# Shaping a nanobody against SepF

The starting design was a 126-residue nanobody against the cell division protein SepF.

Target: MFGIQMRKKIIELKNTLFGRRKEENEPEEFIEIPPRKEEKTAKILLKYFVMTDFADVKPIVDSLREGYTIALVKIKPLRDKDITELKRAIEKIKKTVSAIGGDVVGIEEDYIIATPGFVGVYRGESEM

Starting nanobody, numbered sequentially rather than by an antibody scheme: EVQLVESGGGLVQPGGSLRLSCAASGFTNVLVADIHWVRRAPGKGEELVARIHALLSETYYADSVKGRFTISADISKNTAYLQMNSLRVEDTAVYYCARVRLTIIGGGLRYVVDHWGQGTLVTVSS

Backbone model:
Amino acid sequence: MFGIQMRKKIIELKNTLFGRRKEENEPEEFIEIPPRKEEKTAKILLKYFVMTDFADVKPIVDSLREGYTIALVKIKPLRDKDITELKRAIEKIKKTVSAIGGDVVGIEEDYIIATPGFVGVYRGESEM
Amino acid sequence: EVQLVESGGGLVQPGGSLRLSCAASGFTNVLVADIHWVRRAPGKGEELVARIHALLSETYYADSVKGRFTISADISKNTAYLQMNSLRVEDTAVYYCARVRLTIIGGGLRYVVDHWGQGTLVTVSS
Repeated sequence: MFGIQMRKKIIELKNTLFGRRKEENEPEEFIEIPPRKEEKTAKILLKYFVMTDFADVKPIVDSLREGYTIALVKIKPLRDKDITELKRAIEKIKKTVSAIGGDVVGIEEDYIIATPGFVGVYRGESEM
Repeated sequence: EVQLVESGGGLVQPGGSLRLSCAASGFTNVLVADIHWVRRAPGKGEELVARIHALLSETYYADSVKGRFTISADISKNTAYLQMNSLRVEDTAVYYCARVRLTIIGGGLRYVVDHWGQGTLVTVSS
């Protein structure tokens, strides 16, 4: 559960901003406080990608080369459009994953997961 | 309706060759899942012979067939193949293809067979 202290501070800030100055002439909705980027520590990122065209492979490969990205890739749009182009794109991903010592696996018919070298994808027991 | 249809079985002498085909009909794509060839000999259980994931270019062969059998796939025909060379009497069995998908079931990723073929008989005898 999100901490009560944090939620109360957000609510209080909104109420102060809604001192009705701007809201009477102005919309709306909510005022989002931007996060501080410099406060983030290094961590492993899970990134979601959608492959619609072959060119979409480049940001995936670039992210994997950084060495700290787990890529979840939706392949259905490119598969349905041009399976030969999908195969070429997957070959580039596999080459990159091999170079960084990672893992790649297909899940269902619609996704692949590609990982850096310190991450493996558990596949459970083999059934006949 | 989705079907896997095997073909290419028959009677062959020891040392001969056969090529089995596993053709998918409907909208099933053999490239985005594993295709397994499984055989059942008389009086014996099932044995995984070979598997391929064509999209990922990954293959596996049972020790009993390594060097003699080759699994492949043809994207344009939505078909997987098992080329069987140097056949032995011990290879006599009904050969099935199965489409196997890695999916989420009950607490984790598991391989699930979502389609089986009806089988094709391979008989190796003098």

CDR1 and CDR2 lay against a helical surface, with the nanobody's L55 resting on target L86, K87 and I90. CDR3 ran alongside target I107 and the acidic loop residues E108 and E109. Every structure and binding effect described here was computed, not measured.

## Trial 1: R101->L

In CDR3, R101 formed salt bridges with target E108 and E109. With R101->L in place, predicted binding rose, and this design became the current lead. Leucine packed against both glutamates, suggesting that covering their carbon stems served better here than pairing with their charges.

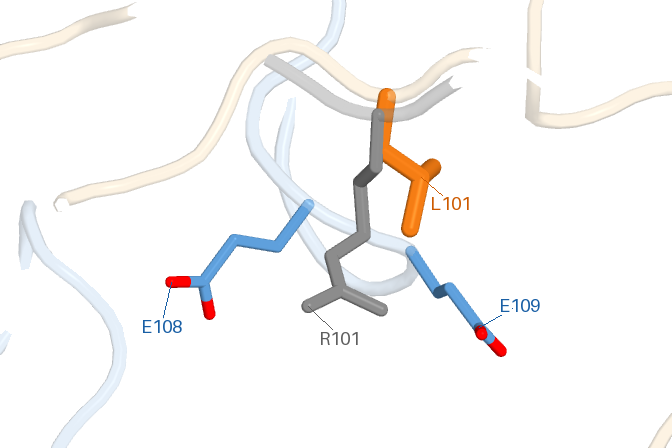
R101->L beside target E108 and E109, with the old side chain gray, the new one orange and target residues blue. In every panel, a dashed line is a polar contact in that particular model; the description keeps to bonds found in a majority of the models.

## Trial 2: N29->S/L55->T/I104->Y

N29 in CDR1 grazed target R79 and I83, L55 in CDR2 lay against target L86 and I90, and I104 in CDR3 brushed target E108. In the presence of these replacements, modelled binding appeared greatly diminished. The pose shifted, and T55 reached target I90 but no longer L86 or K87. Smaller, more polar threonine may have covered the helix poorly, though its effect was not isolated.

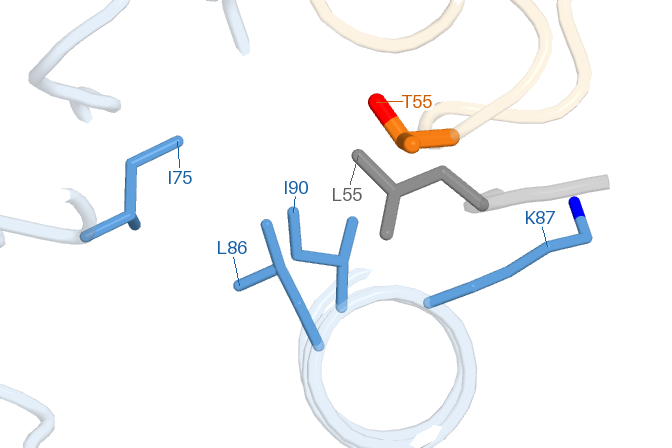
L55->T with target I75, L86, K87 and I90.

## Trial 3: A33->V/I104->P

A33 in CDR1 had no steady contact, and I104 only skimmed target E108. The mutant showed enhanced predicted binding and became the current lead. In a shifted pose, V33 met target E109 and P104 settled against target E108. Either added packing or a stiffer CDR3 could have helped.

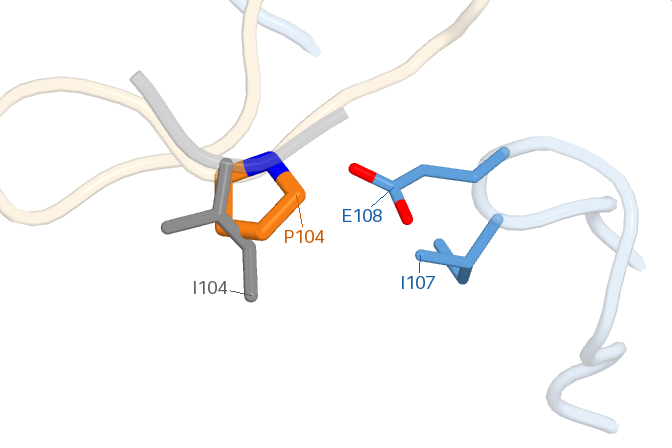
I104->P near target I107 and E108, with the old binder laid onto the new pose.

## Trial 4: V32->L/I105->N/L109->Q

V32 in CDR1 touched target R79 and E109. In CDR3, I105 had no steady partner, while L109 contacted target I107 and paired backbones with target G124. With these replacements in place, predicted binding fell sharply. L32 lost target E109, and Q109 traded both leucine contacts for a hydrogen bond to the backbone of target Y122. That bond probably could not repay the lost packing.

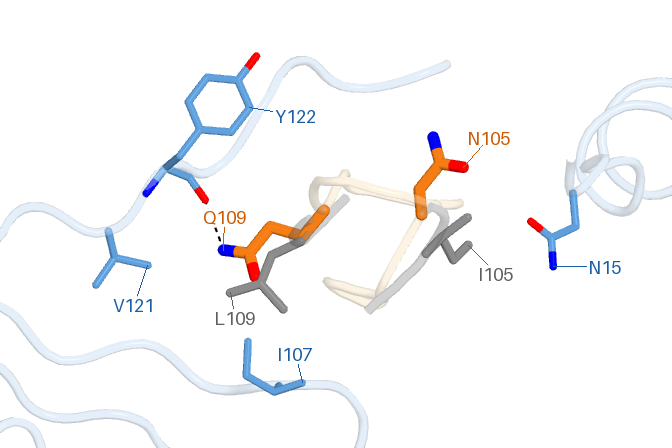
L109->Q/I105->N with target N15, I107, V121 and Y122.

## Trial 5: P104->A

P104 rested against target E108. In the presence of P104->A, computed binding appeared unaffected, and the current lead was kept. Alanine scarcely reached that glutamate, so the proline ring seemed dispensable.

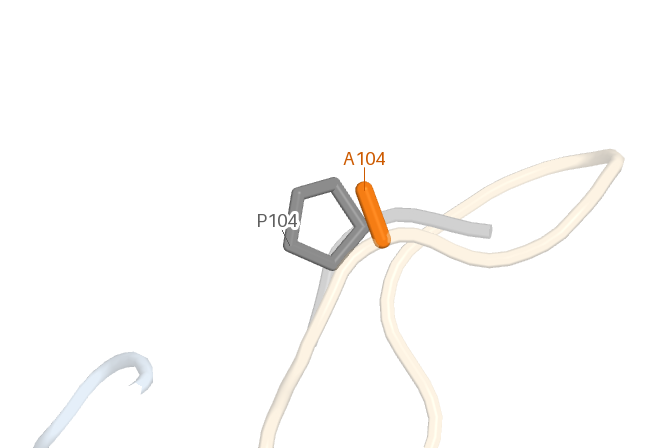
P104->A, with the old binder laid onto the new pose.

## Trial 6: L55->W/R99->H

L55 sat on target L86, K87 and I90, while R99 in CDR3 formed a salt bridge with target E109. The mutant's predicted binding was greatly diminished. No reliable pose emerged, so contacts could not explain the loss. Tryptophan may have been too bulky, or histidine too short and weakly charged to keep the bridge.

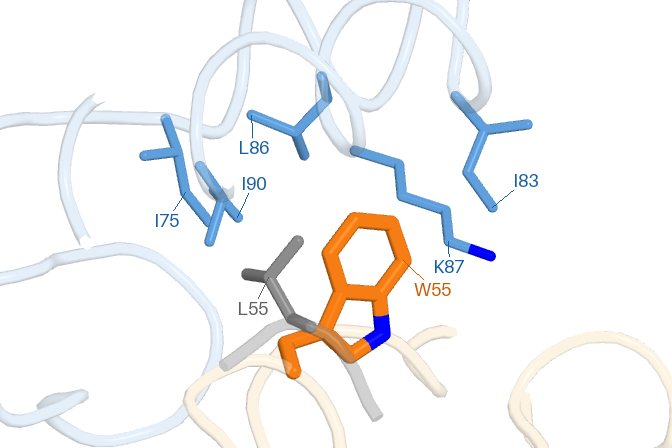
L55->W with target I75, I83, L86, K87 and I90.

## Trial 7: V33->T/P104->A

V33 and P104 touched target E109 and E108, respectively. With both replacements in place, predicted binding stayed level, and neither was adopted. T33 kept its contact, probably because threonine shares valine's branched shape.

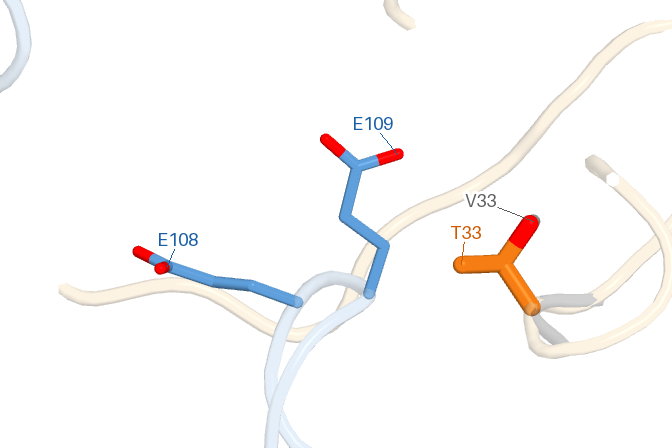
V33->T near target E108 and E109, with the old binder laid onto the new pose.

## Trial 8: L56->Y

L56 in CDR2 lay against V105 on a target strand. In the presence of L56->Y, modelled binding appeared much weaker. Tyrosine kept that contact and hydrogen-bonded to the backbone of target G106, but the pose moved. The nanobody's A54 and S57 lost their bonds to target K87, and its L55 left target L86. Accommodating the larger ring apparently cost the neighbouring residues their hold on the helix.

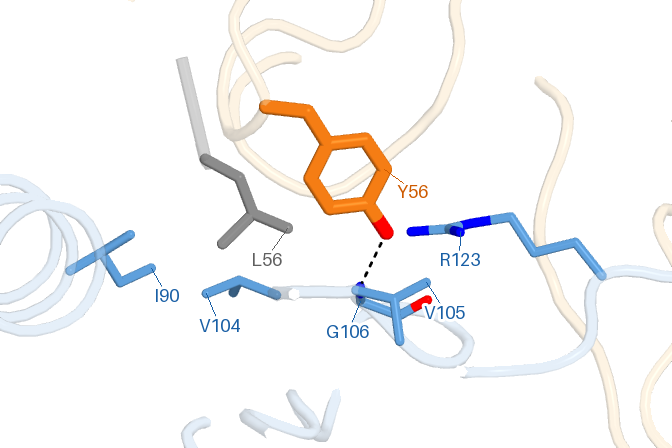
L56->Y with target I90, V104, V105, G106 and R123.

## Trial 9: H115->Y

H115 in CDR3 made no lasting target contact. The mutant's predicted binding was preserved, and the current lead stood. Tyrosine found no partner either, which probably explained the indifference.

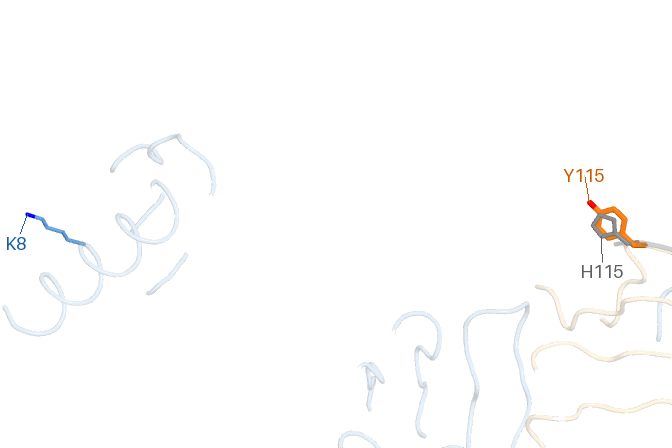
H115->Y with target K8.

## Trial 10: V112->H

V112 in CDR3 lacked a steady partner. With V112->H in place, computed binding held level, and valine was retained. Histidine was equally unengaged, suggesting that this side chain contributed little to the interface.

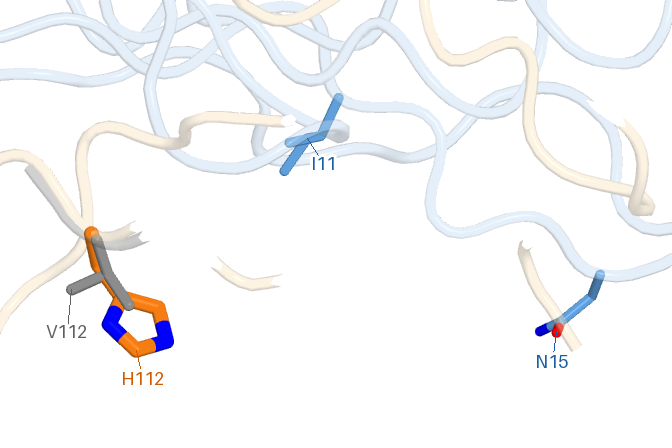
V112->H with target I11 and N15.

## Trial 11: D34->P/Y111->G

D34 in CDR1 had no stable contact, while Y111 in CDR3 leaned on target R123. In the presence of both replacements, predicted binding appeared unchanged, and neither was kept. Neither new residue engaged the target, but the nanobody's L109 gained packing and a backbone hydrogen bond with target R123, perhaps compensating for the missing ring.

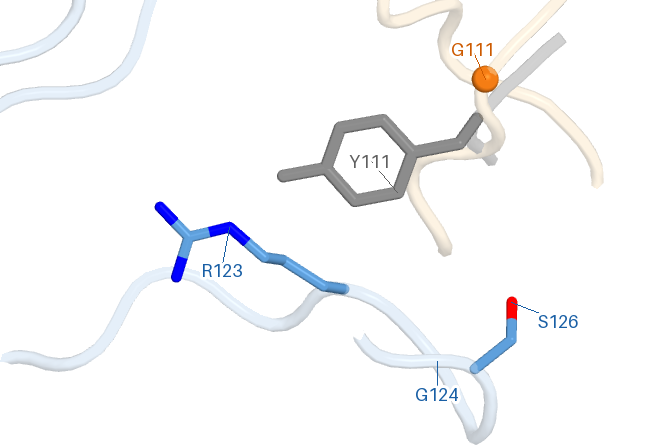
Y111->G with target R123, G124 and S126.

## Trial 12: N29->H/V30->I

In CDR1, N29 touched target I83, and V30 had no regular partner. The mutant bound about equally well in the prediction, leaving the current lead in place. H29 reached target R79 as well as I83, while I30 stayed unengaged. The extra contact was apparently worth little.

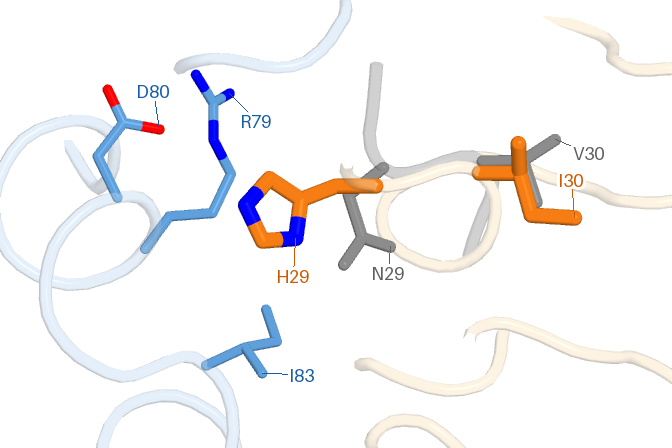
N29->H/V30->I with target R79, D80 and I83.

## Trial 13: L55->E/T103->H/Y111->K

L55 covered target L86, K87 and I90, T103 in CDR3 hydrogen-bonded to target E108, and Y111 touched target R123. With these replacements in place, predicted binding dropped steeply. The nanobody could not be placed with confidence, leaving no contacts to interpret. Burying glutamate against a hydrophobic patch was a plausible cause, though the other replacements could have contributed.

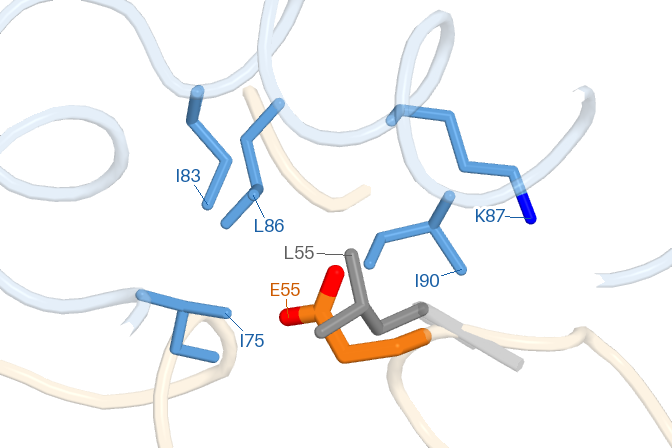
L55->E laid onto the earlier pose, with target I75, I83, L86, K87 and I90.

## Trial 14: L55->V/S57->R

L55 occupied the same helical patch, and nearby S57 hydrogen-bonded to target K87. In the presence of this pair, computed binding appeared severely diminished. V55 retained only target I90, R57 formed a salt bridge with target E91, and CDR2's hydrogen bonds to target K87 vanished. The shorter valine, the long arginine, or both may have drawn the loop out of position.

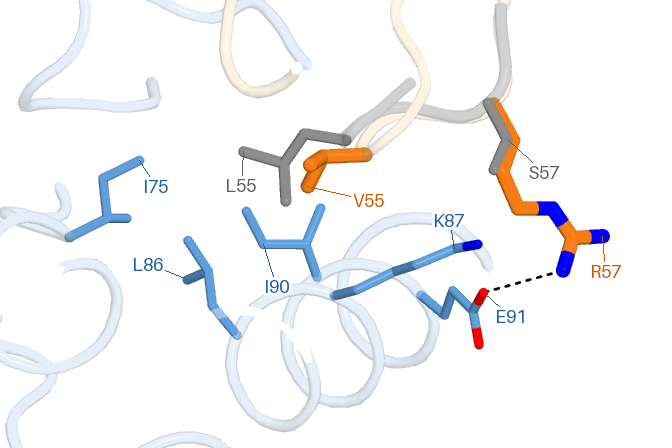
L55->V/S57->R with target I75, L86, K87, I90 and E91.

## Trial 15: D34->Q/T103->K/R110->I

D34 had no steady contact, T103 bonded to target E108, and R110 in CDR3 grazed target E125. The mutant's predicted binding was enhanced, and it became the current lead. Q34 remained unengaged and K103 hardly reached target E108. However, I110 lay along target G124, E125 and S126, and the nanobody's Y111 gained a backbone hydrogen bond with target G124. Closer pairing with this C-terminal tail was a likely reason, although no replacement was tested alone.

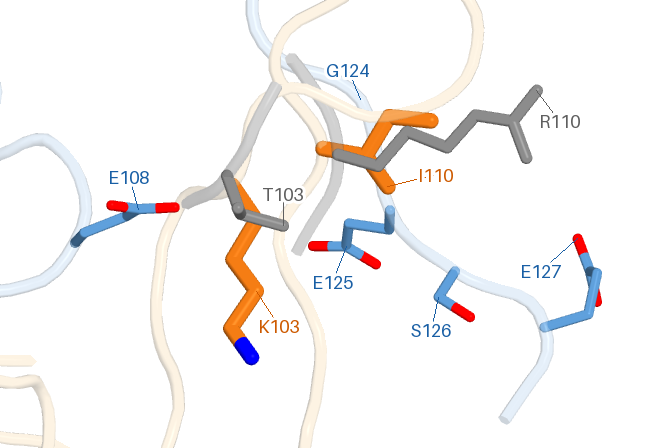
R110->I/T103->K with target E108 and G124 through E127.

## Trial 16: S57->E/Y111->R

S57 now only brushed target K87, while Y111 packed against target R123 and E125 and paired backbones with target G124 and S126. With both replacements in place, predicted binding fell. E57 bridged to target K87 but approached the like-charged target E91, and the nanobody's E58 lost its bridge to target K94. R111 moved to target M128. Charge repulsion, lost pairing with the tail, or both could have been responsible.

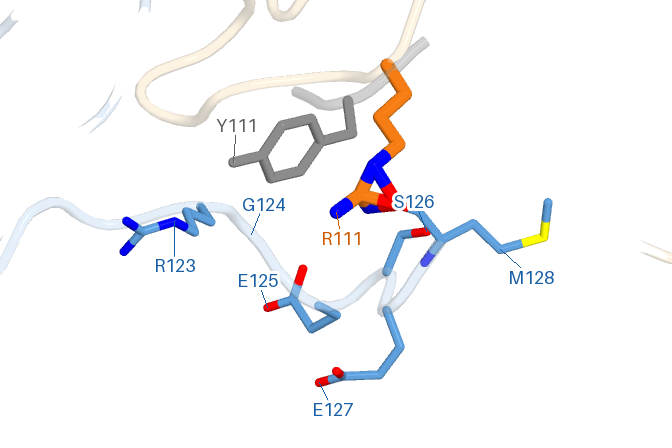
Y111->R with target R123 through M128.

## Trial 17: L102->H

L102 in CDR3 nestled among target V105, I107 and R123, its backbone bonded to that of target E108. In the presence of L102->H, modelled binding appeared diminished. Histidine kept the backbone bond but packed only against target V105, and the nanobody's Y111 lost hold of target R123 and G124. The polar ring probably fitted this largely nonpolar site less well than leucine.

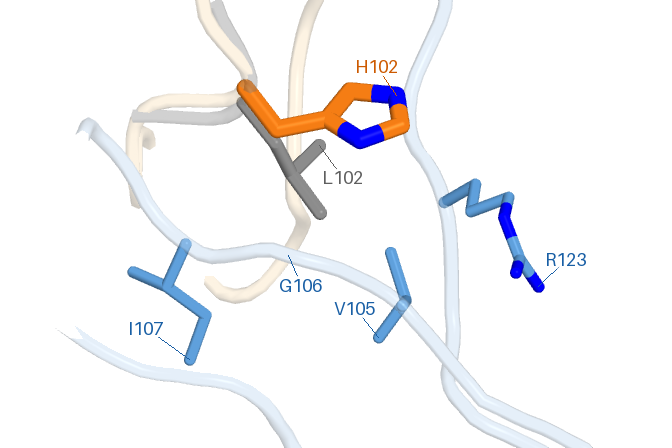
L102->H with target V105, G106, I107 and R123.

## What SepF wanted from a binder

The best design came from trial 15 and carried A33->V/D34->Q/R101->L/T103->K/I104->P/R110->I. Its predicted binding was far better than the starting design's, with a confidently modelled interface.

Final sequence: EVQLVESGGGLVQPGGSLRLSCAASGFTNVLVVQIHWVRRAPGKGEELVARIHALLSETYYADSVKGRFTISADISKNTAYLQMNSLRVEDTAVYYCARVLLKPIGGGLIYVVDHWGQGTLVTVSS

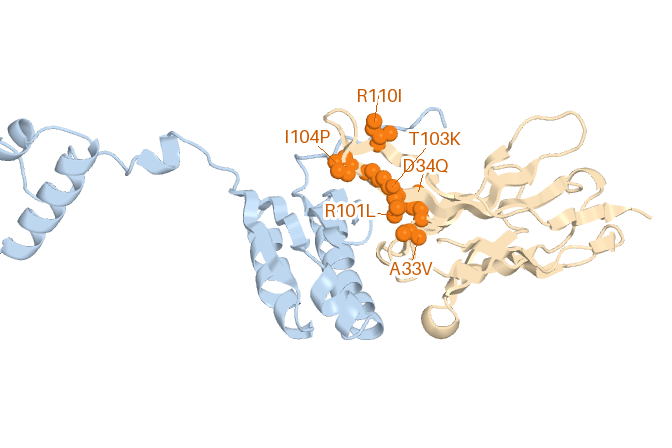
The final complex, with the target pale blue, the binder pale orange and side chains that differ from the start as orange spheres.

On the helical side, the predictions favored medium-sized aliphatic side chains: binder L55 on target L86 and I90, and binder L56 on target V104 and V105. They were flanked by bonds from binder A54 to target K87 and binder E58 to target K94. Every variant lacking L55 fared far worse, although each carried other replacements too.

At the acidic loop, they favored leucine over arginine at binder position 101, while R99 kept its salt bridge to target E109. Binder L102 and L109 supplied nonpolar packing on target I107, and binder I110 and Y111 followed the tail through packing and backbone hydrogen bonds. Binder positions 104, 112 and 115 tolerated the single replacements tried.

The predictions argued against a bulky ring at binder position 56, a polar one at 102, and trading established packing for a new hydrogen bond or salt bridge.